User: The target is the translation elongation factor EFTu/EF1A C-terminal domain-containing protein from Deinococcus.

Target sequence: MQENRGKEQPDVAAEISYLSPDRGRKSGIQSGAWSHLHYQNETWHVWQHFKDTAWVWPGETHTVYLSFQYPLLQVGRLDVGTTFVLVEGARVVAYGKVTQLLHLAENTEQQRTSPFQEVQE

Starting nanobody sequence: QVQLQESGGGLVQAGGSLRLSCAASGSISDGDIMTWYRQAPGKQREWVATMYSDDFKDYASSVEGRFTLSRDNAKNTVYLQMNSLKPEDTAVYYCNLWRDGRSYWGQGTQVTVSS

Backbone model:
């Protein structure tokens, strides 16, 4: 399990379009939110960090940095162009597409090795 | 509860086409996520394609450009148009509906592509 890595060490960047209030959330989302991401029939826990704002609002589209709780489990499945939804309970609240693999590979290797071993490189 | 029925499988020559159907027992809505999987003998189930909405679809790299999702809401049916079929596409194809946090599965339809 990985900790929230903020804007400095996210796994991927994605373009995320948040649904309008009549379909999705009725309120905004603060940067750093703990969210559920669903793709390929599995649901994952992620942190969302917004590049240029502290808040995003229903109906908006933003570049979002994503950090998975378990980045290792995304290997072989997640790539540039991979699509997903964000869900809250049973409700789809956003559509997304991965635009960039940032630190996913690096964070996967850190998950396999201890921080002590990482320092020796 | 939702029941799903796949159809349209069969035996086809390499390079041929088939259209699979997944008929739902009730209306398919904007909150429903429809996914096709396939499983060949002795292999793990493989994701093929997902329809999040009419305008938001995704495909496995092995099928992109050859397979196309569509749906007919009047018939409560999602389609997988499979073109340029290859022997490696041979599998049982399953449709899945994800609704309200639950998955519903069809029984599967066999697709066999001969060389």
């Amino acid at each position: 399990m990985q900790e929230n890595r903020g804007k400095e060490q996210p796994d991927v960047a994605a373009e995320i379009s948040y649904l309008s209030p009549d379909r999705g959330r009725k309120s905004g989302i603060q940067s750093g939110a703990w969210s559920h991401l669903h793709y390929q029939n599995e649901t994952w826990h992620v942190w969302q960090h917004f590049k240029d704002t502290a808040w995003v609002w229903p109906g908006e589209t933003h570049t979002v940095y994503l950090s998975f709780q378990y980045p290792l489990l995304q290997v072989g499945r997640l790539d540039v162009g991979t699509t997903f939804v964000l869900v809250e309970g049973a409700r789809v609240v956003a559509y997304g597409k991965v635009t960039q693999l940032l630190h996913l590979a690096e964070n996967t290797e850190q998950q396999r090795t201890s921080p002590f071993q990482e320092v020796q490189e | 509860q939702v029941q799903l029925q796949e159809s349209g499988g069969g035996l086809v020559q390499a390079g041929g086409s088939l259209r699979l159907s997944c008929a739902a027992s009730g209306s398919i809505s904007d909150g429903d996520i429809m996914t096709w999987y396939r499983q060949a003998p002795g292999k793990q189930r493989e994701w093929v394609a997902t329809m999040y909405s009419d305008d938001f679809k995704d495909y496995a790299s092995s099928v992109e450009g050859r397979f196309t999702l569509s749906r007919d809401n009047a018939k409560n049916t999602v389609y997988l148009q499979m073109n340029s079929l290859k022997p490696e596409d041979t599998a049982v194809y399953y449709c899945n509906l994800w609704r309200d946090g639950r998955s519903y599965w069809g029984q599967g339809t066999q697709v066999t592509v001969s060389s």

Reply: Every structure and outcome here is a prediction, and none comes from measurement.

User: Numbering each chain sequentially, what does the first trial's edit, tryptophan in place of the binder's Phe56, do?

Reply: Predicted affinity is lower. Phe56, in CDR2, rests against the target's Thr83, Tyr95 and Gly96. The variant has no reliable placement, perhaps because the larger ring fits poorly there. The starting design remains the parent, the best so far on which edits are made.

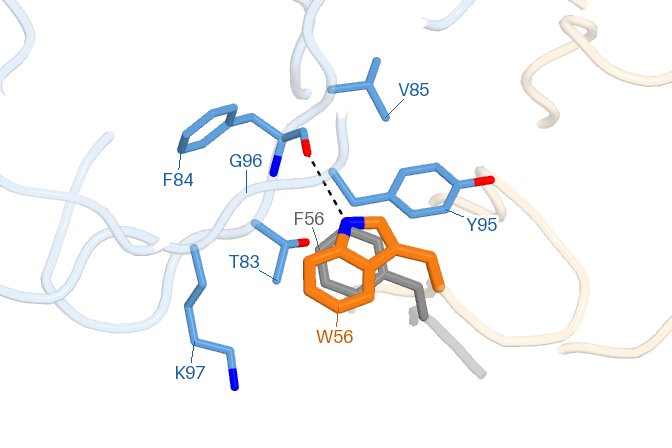
Binder Phe56 (gray) and its tryptophan replacement (orange), with target Thr83, Tyr95 and Gly96 (blue). Throughout, dashed lines are the polar contacts of just the one model drawn; some don't hold up in repeat predictions, and the text doesn't count them.

User: What about tyrosine in place of Phe56 and methionine in place of Trp98?

Reply: The pair lowers predicted affinity. In the parent, Trp98 of CDR3 lies against target His38 and Val87. Methionine gives up that broad ring, while tyrosine adds a hydroxyl at a packed site. No dependable complex emerges, and either edit could be responsible.

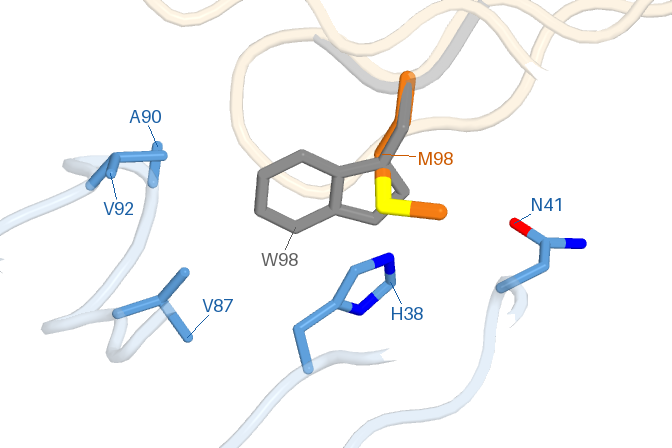
Methionine in place of binder Trp98, overlaid on the parent's pose near target His38 and Val87.

User: And arginine in place of Tyr52, glutamate in place of Asp58 and aspartate in place of Gly101?

Reply: Predicted affinity comes out lower. In CDR2, Tyr52 and Asp58 both hydrogen-bond to target Thr83, and Tyr52 covers the strand from there to Val85. Gly101 in CDR3 only grazes target Ala90. Longer charged side chains may disturb the strand contacts, but the variant's position is uncertain.

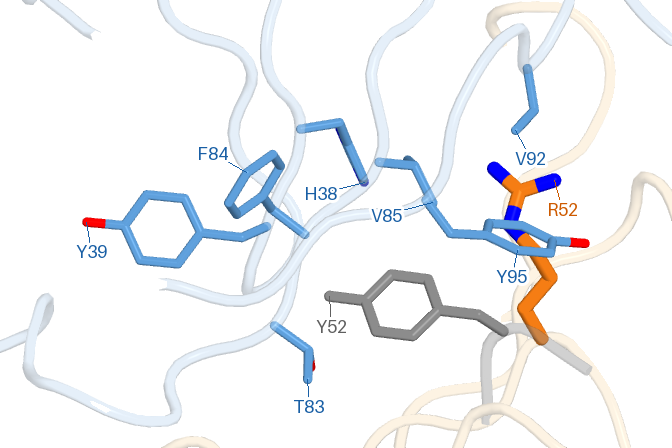
Arginine in place of binder Tyr52, overlaid on the parent's pose near target Thr83, Phe84 and Val85.

User: How do tryptophan in place of Asp30 and glutamate in place of Ser103 fare?

Reply: They give lower predicted affinity. Asp30 in CDR1 hardly reaches target Arg23, whereas Ser103 in CDR3 hydrogen-bonds to target Asn41. Losing that bond is a plausible cost, though there is no trustworthy model of the new contacts.

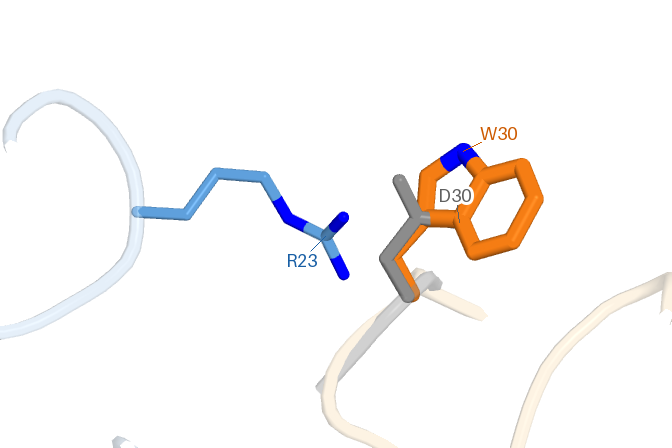
Tryptophan in place of binder Asp30, overlaid on the parent's pose near target Arg23.

User: What happens with lysine in place of Tyr52 and histidine in place of Phe56?

Reply: Predicted affinity is lower. Two aromatic rings that flank target Thr83 give way to more polar side chains, which may suit the nearby Val85 and Tyr95 less well. How this variant sits is unresolved.

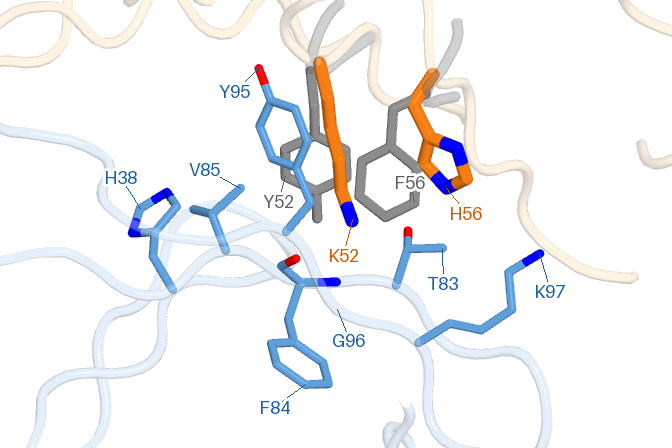
Lysine and histidine in place of binder Tyr52 and Phe56, overlaid on the parent's pose near target Thr83 and Tyr95.

User: What about asparagine in place of Tyr52, serine in place of Asp58 and glutamine in place of Arg99?

Reply: Predicted affinity is higher, and this becomes the parent. Asn52 trades tyrosine's strand contacts for packing against target Tyr95. Ser58 keeps a hydrogen bond to target Thr83 but loses the one to its backbone. Position 99 in CDR3 makes no lasting contact before or after.

Elsewhere, binder Ile33 gains contact with target Val85, while binder Tyr37 and Asp100 lose their hold on target Asn41 and Ala90, respectively. Smaller CDR2 side chains may let the surfaces settle differently, but no single edit can take the credit.

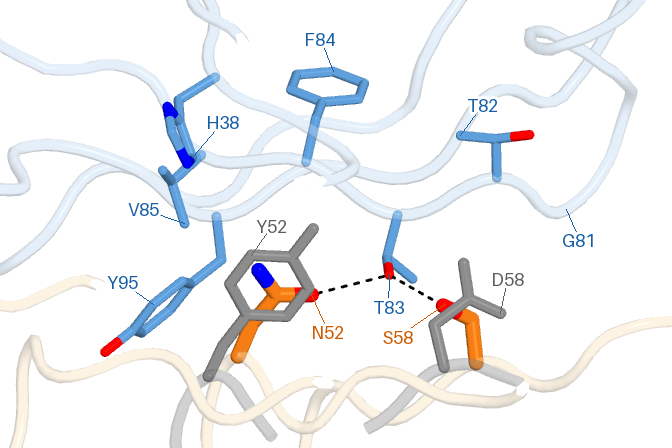
Asparagine and serine in place of binder Tyr52 and Asp58, with target Thr83, Val85 and Tyr95.

User: On that parent, what does serine in place of Trp98 do?

Reply: It makes predicted affinity much lower. Serine is far too small to cover target His38 and Val87 as tryptophan does, and no convincing complex is predicted. As the only edit, it suggests that this ring is an anchor.

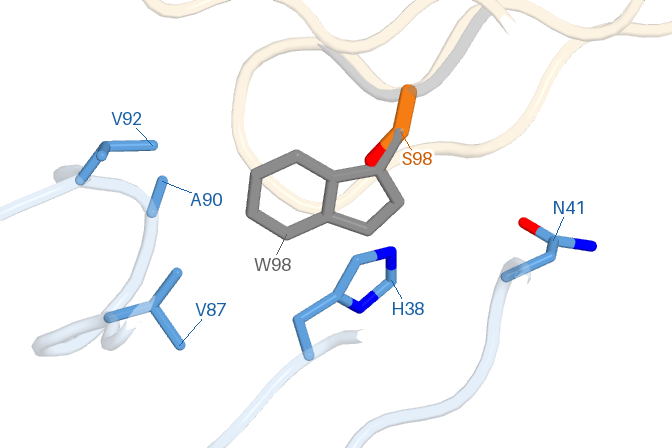
Serine in place of binder Trp98, overlaid on the parent's pose near target His38 and Val87.

User: And aspartate in place of Ser103?

Reply: Predicted affinity is far lower. Serine's hydroxyl bonds to target Asn41 and can donate or accept, whereas charged aspartate only accepts. The site may prefer a small neutral partner, consistent with the earlier glutamate trial, though the new geometry is unknown.

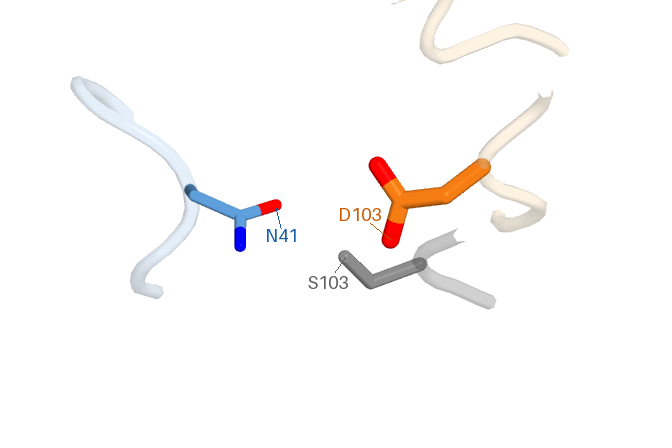
Aspartate in place of binder Ser103, with target Asn41.

User: What about leucine in place of Lys57 and glutamine in place of Asn96?

Reply: This trial yields higher predicted affinity, and both edits carry forward. Asn96 in CDR3 only brushes target Asn41; glutamine, one methylene longer, packs against it and forms a hydrogen bond. Position 57 in CDR2 stays peripheral, skimming target Thr83 and now Lys97. The added reach at 96 is a plausible explanation, but neither edit is tested alone.

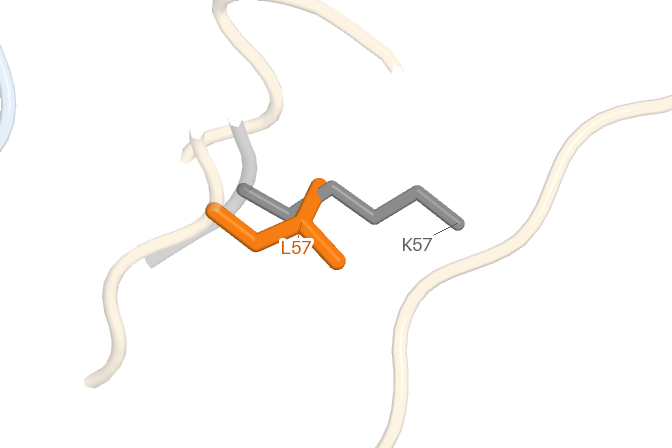
Leucine in place of binder Lys57, with no target residue near enough to draw.

User: What does threonine in place of Gly31 do?

Reply: Predicted affinity is higher, making this the new parent. The backbone of Gly31, in CDR1, hydrogen-bonds to target Tyr95. After the edit, binder Asp30 supplies that backbone bond and Thr31 leans on target Val92, a nonpolar contact suited to its methyl group. Binder Phe56 also gains contact with target Lys97. The benefit may come from adding packing while preserving a bond.

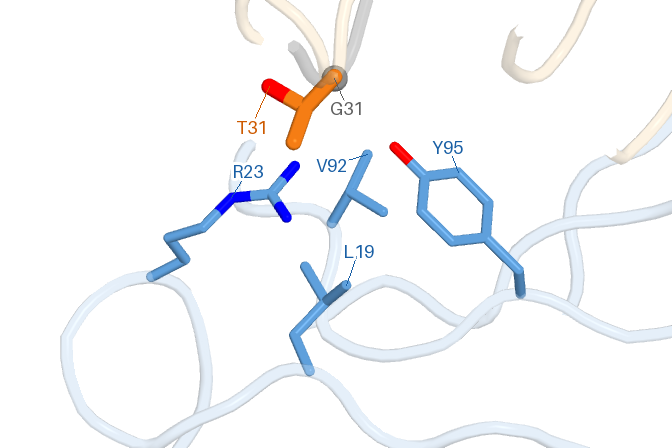
Threonine in place of binder Gly31, with target Val92 and Tyr95.

User: And histidine in place of Phe56 with threonine in place of Ser58?

Reply: Together they leave predicted affinity much lower. Phe56 now spans target Thr83, Tyr95, Gly96 and Lys97, and Ser58 bonds to that same threonine. A more polar ring could weaken the packing, or an extra methyl could crowd the bond; the variant cannot be placed well enough to tell.

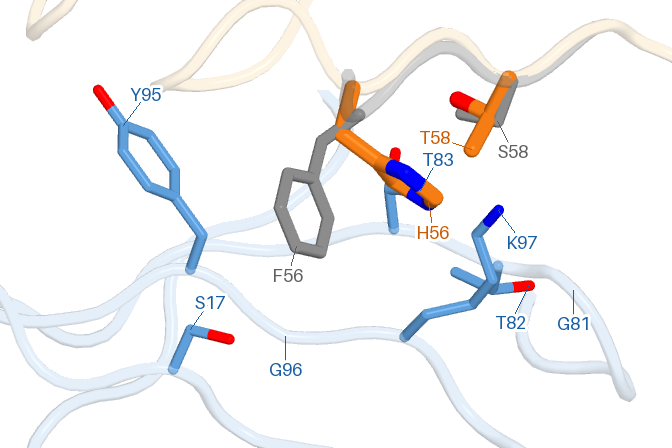
Histidine and threonine in place of binder Phe56 and Ser58, overlaid on the parent's pose near target Thr83 and Tyr95.

User: How about methionine in place of Ser53 and tryptophan in place of Gly101?

Reply: Predicted affinity is far lower. Ser53 in CDR2 sits against target Tyr95, and Gly101 just reaches target Ala90. Both replacements add bulk that may not fit, and losing glycine could strain CDR3. No clear binding arrangement emerges.

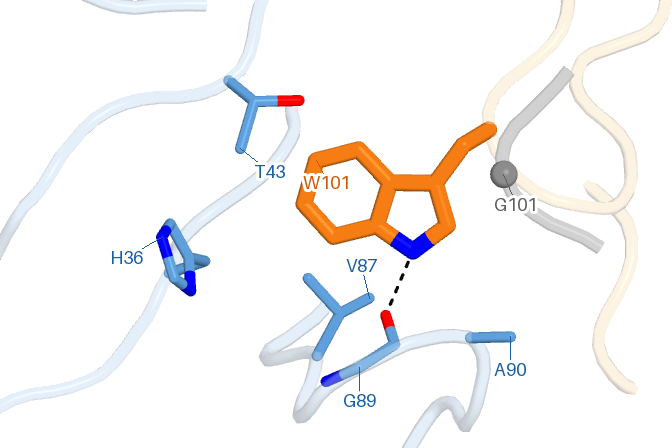
Tryptophan in place of binder Gly101, with target Val87, Gly89 and Ala90.

User: What of histidine in place of Asn52, isoleucine in place of Phe56 and methionine in place of Ser103?

Reply: The result is much lower predicted affinity. In the current parent, Asn52 hydrogen-bonds to target Thr83 and nestles against it, Phe84, Val85 and Tyr95. The edits put that fit, the flat ring at 56 and the bond to target Asn41 at risk together, and the resulting contacts are uncertain.

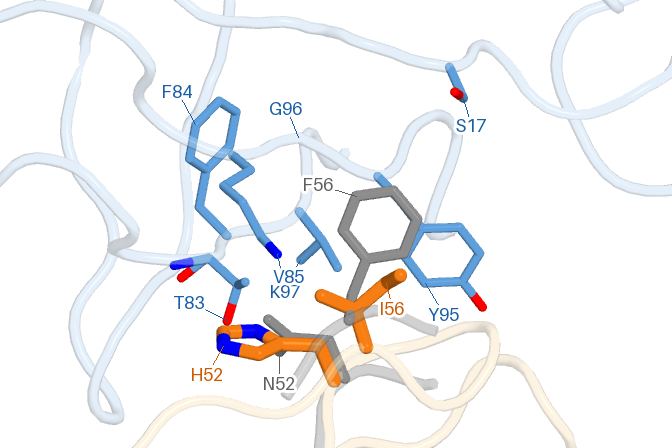
Histidine and isoleucine in place of binder Asn52 and Phe56, overlaid on the parent's pose near target Thr83 and Tyr95.

User: And alanine in place of Asn52 with histidine in place of Phe56?

Reply: Predicted affinity is lower. Both new residues still meet target Tyr95, but these positions lose their other packing and the hydrogen bond to target Thr83. Touching Tyr95 alone seems a poor substitute for bridging both strands.

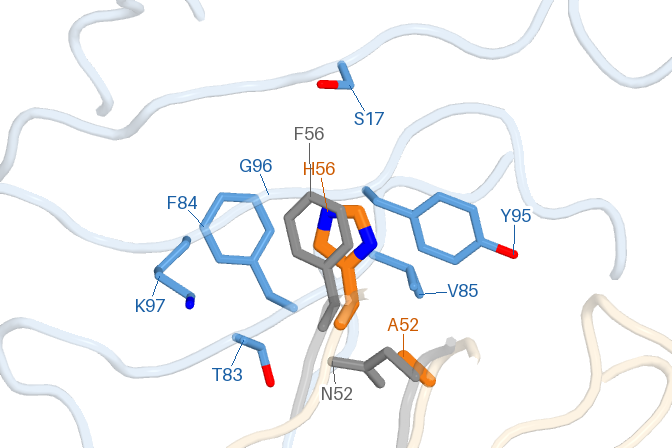
Alanine and histidine in place of binder Asn52 and Phe56, with target Thr83, Val85 and Tyr95.

User: What about leucine in place of both Asp30 and Phe56?

Reply: That gives far lower predicted affinity. Leu30 loses the backbone bond to target Tyr95, only grazing it and Arg23. Leu56 keeps target Thr83 and Tyr95 but misses Gly96 and Lys97. A shifted CDR1 and reduced coverage by CDR2 could both contribute.

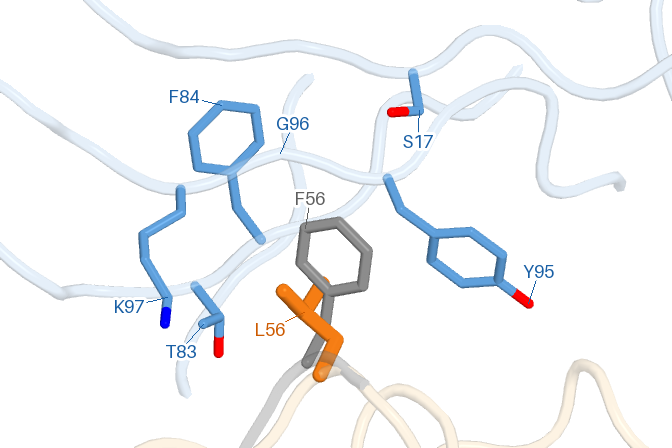
Leucine in place of binder Phe56, with target Thr83, Tyr95, Gly96 and Lys97.

User: How do serine in place of Leu57 and isoleucine in place of Gly101 fare?

Reply: Predicted affinity is much lower. Leu57 and Gly101 scarcely meet target Thr83 and Ala90, respectively, and the variant has no settled position, so contacts do not explain the loss. CDR3 may need glycine's backbone freedom.

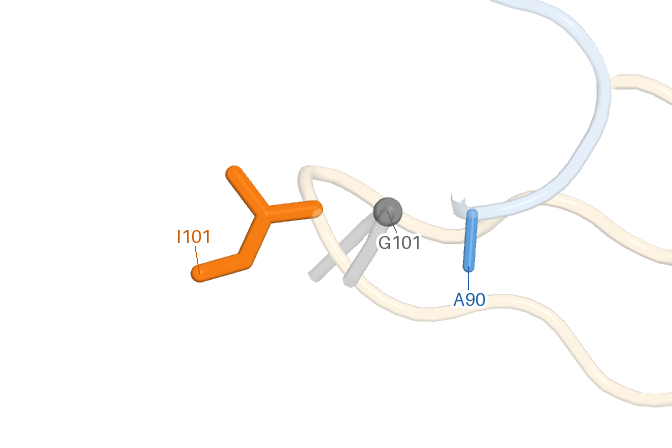
Isoleucine in place of binder Gly101, with target Ala90.

User: And serine in place of Leu57 with glycine in place of Ser103?

Reply: Here too, predicted affinity is far lower. Glycine has no hydroxyl to offer target Asn41, though the new interface cannot be modelled reliably. Serine at 57 is shared with the previous trial, so it may also matter despite leucine's marginal contact.

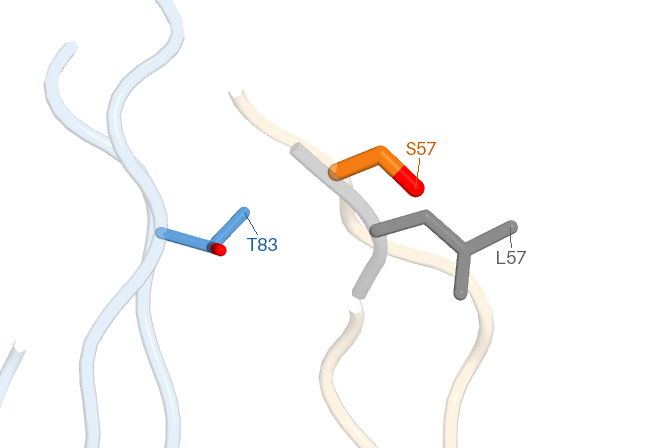
Serine in place of binder Leu57, with target Thr83.

User: What about leucine in place of Ile33, lysine in place of Ser58 and alanine in place of Asp100?

Reply: Predicted affinity ends up much lower. Ile33 in CDR1 presses against target Val85, Ser58 bonds to target Thr83, and Asp100 in CDR3 lightly touches target Ala90. Long, charged lysine may not fit serine's place, but with no credible complex, none of the edits can be singled out.

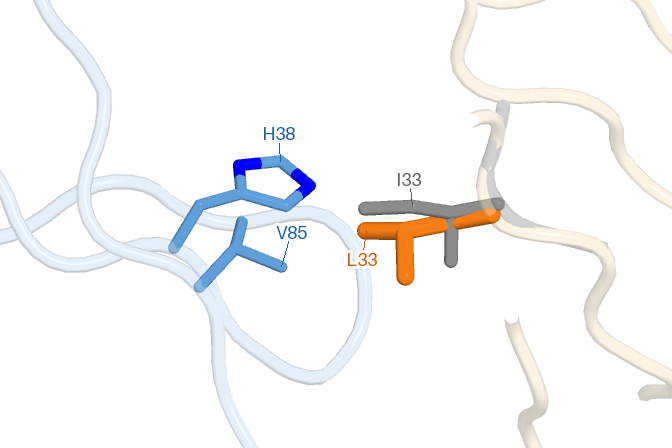
Leucine in place of binder Ile33, overlaid on the parent's pose near target His38 and Val85.

User: Which design is best overall?

Reply: The parent carrying Thr31, Asn52, Leu57, Ser58, Gln96 and Gln99. Its predicted affinity is much higher than the starting design's, although its modelled interface is only moderately certain.

Final sequence: QVQLQESGGGLVQAGGSLRLSCAASGSISDTDIMTWYRQAPGKQREWVATMNSDDFLSYASSVEGRFTLSRDNAKNTVYLQMNSLKPEDTAVYYCQLWQDGRSYWGQGTQVTVSS

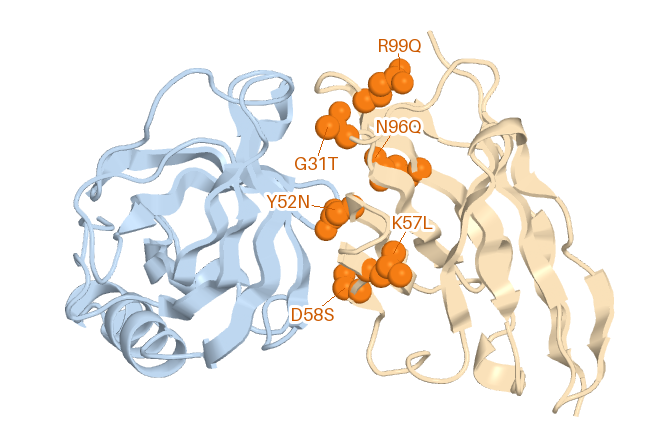
The final complex, with the target pale blue, the binder pale orange and side chains that differ from the start as orange spheres.

User: What does this target want from a binder?

Reply: The predictions favor bridging the target strands that carry Thr83 and Tyr95, with phenylalanine at binder position 56 and compact polar residues at 52, 53 and 58. Beside them, binder Thr31 and Ile33 supply nonpolar contacts to target Val92 and Val85, and the backbone at 30 bonds to target Tyr95.

They also favor tryptophan at 98 over target His38 and Val87, and neutral hydrogen-bonding partners, Gln96 and Ser103, for target Asn41. The binder's framework Tyr37 and Trp47 hold target Gln40, though neither is varied.

Single edits argue against tryptophan at 56, serine at 98 and aspartate at 103. Combined edits suggest, less firmly, avoiding other replacements for Phe56, long charged side chains at 52 or 58, serine at 57 and bulk in place of Gly101.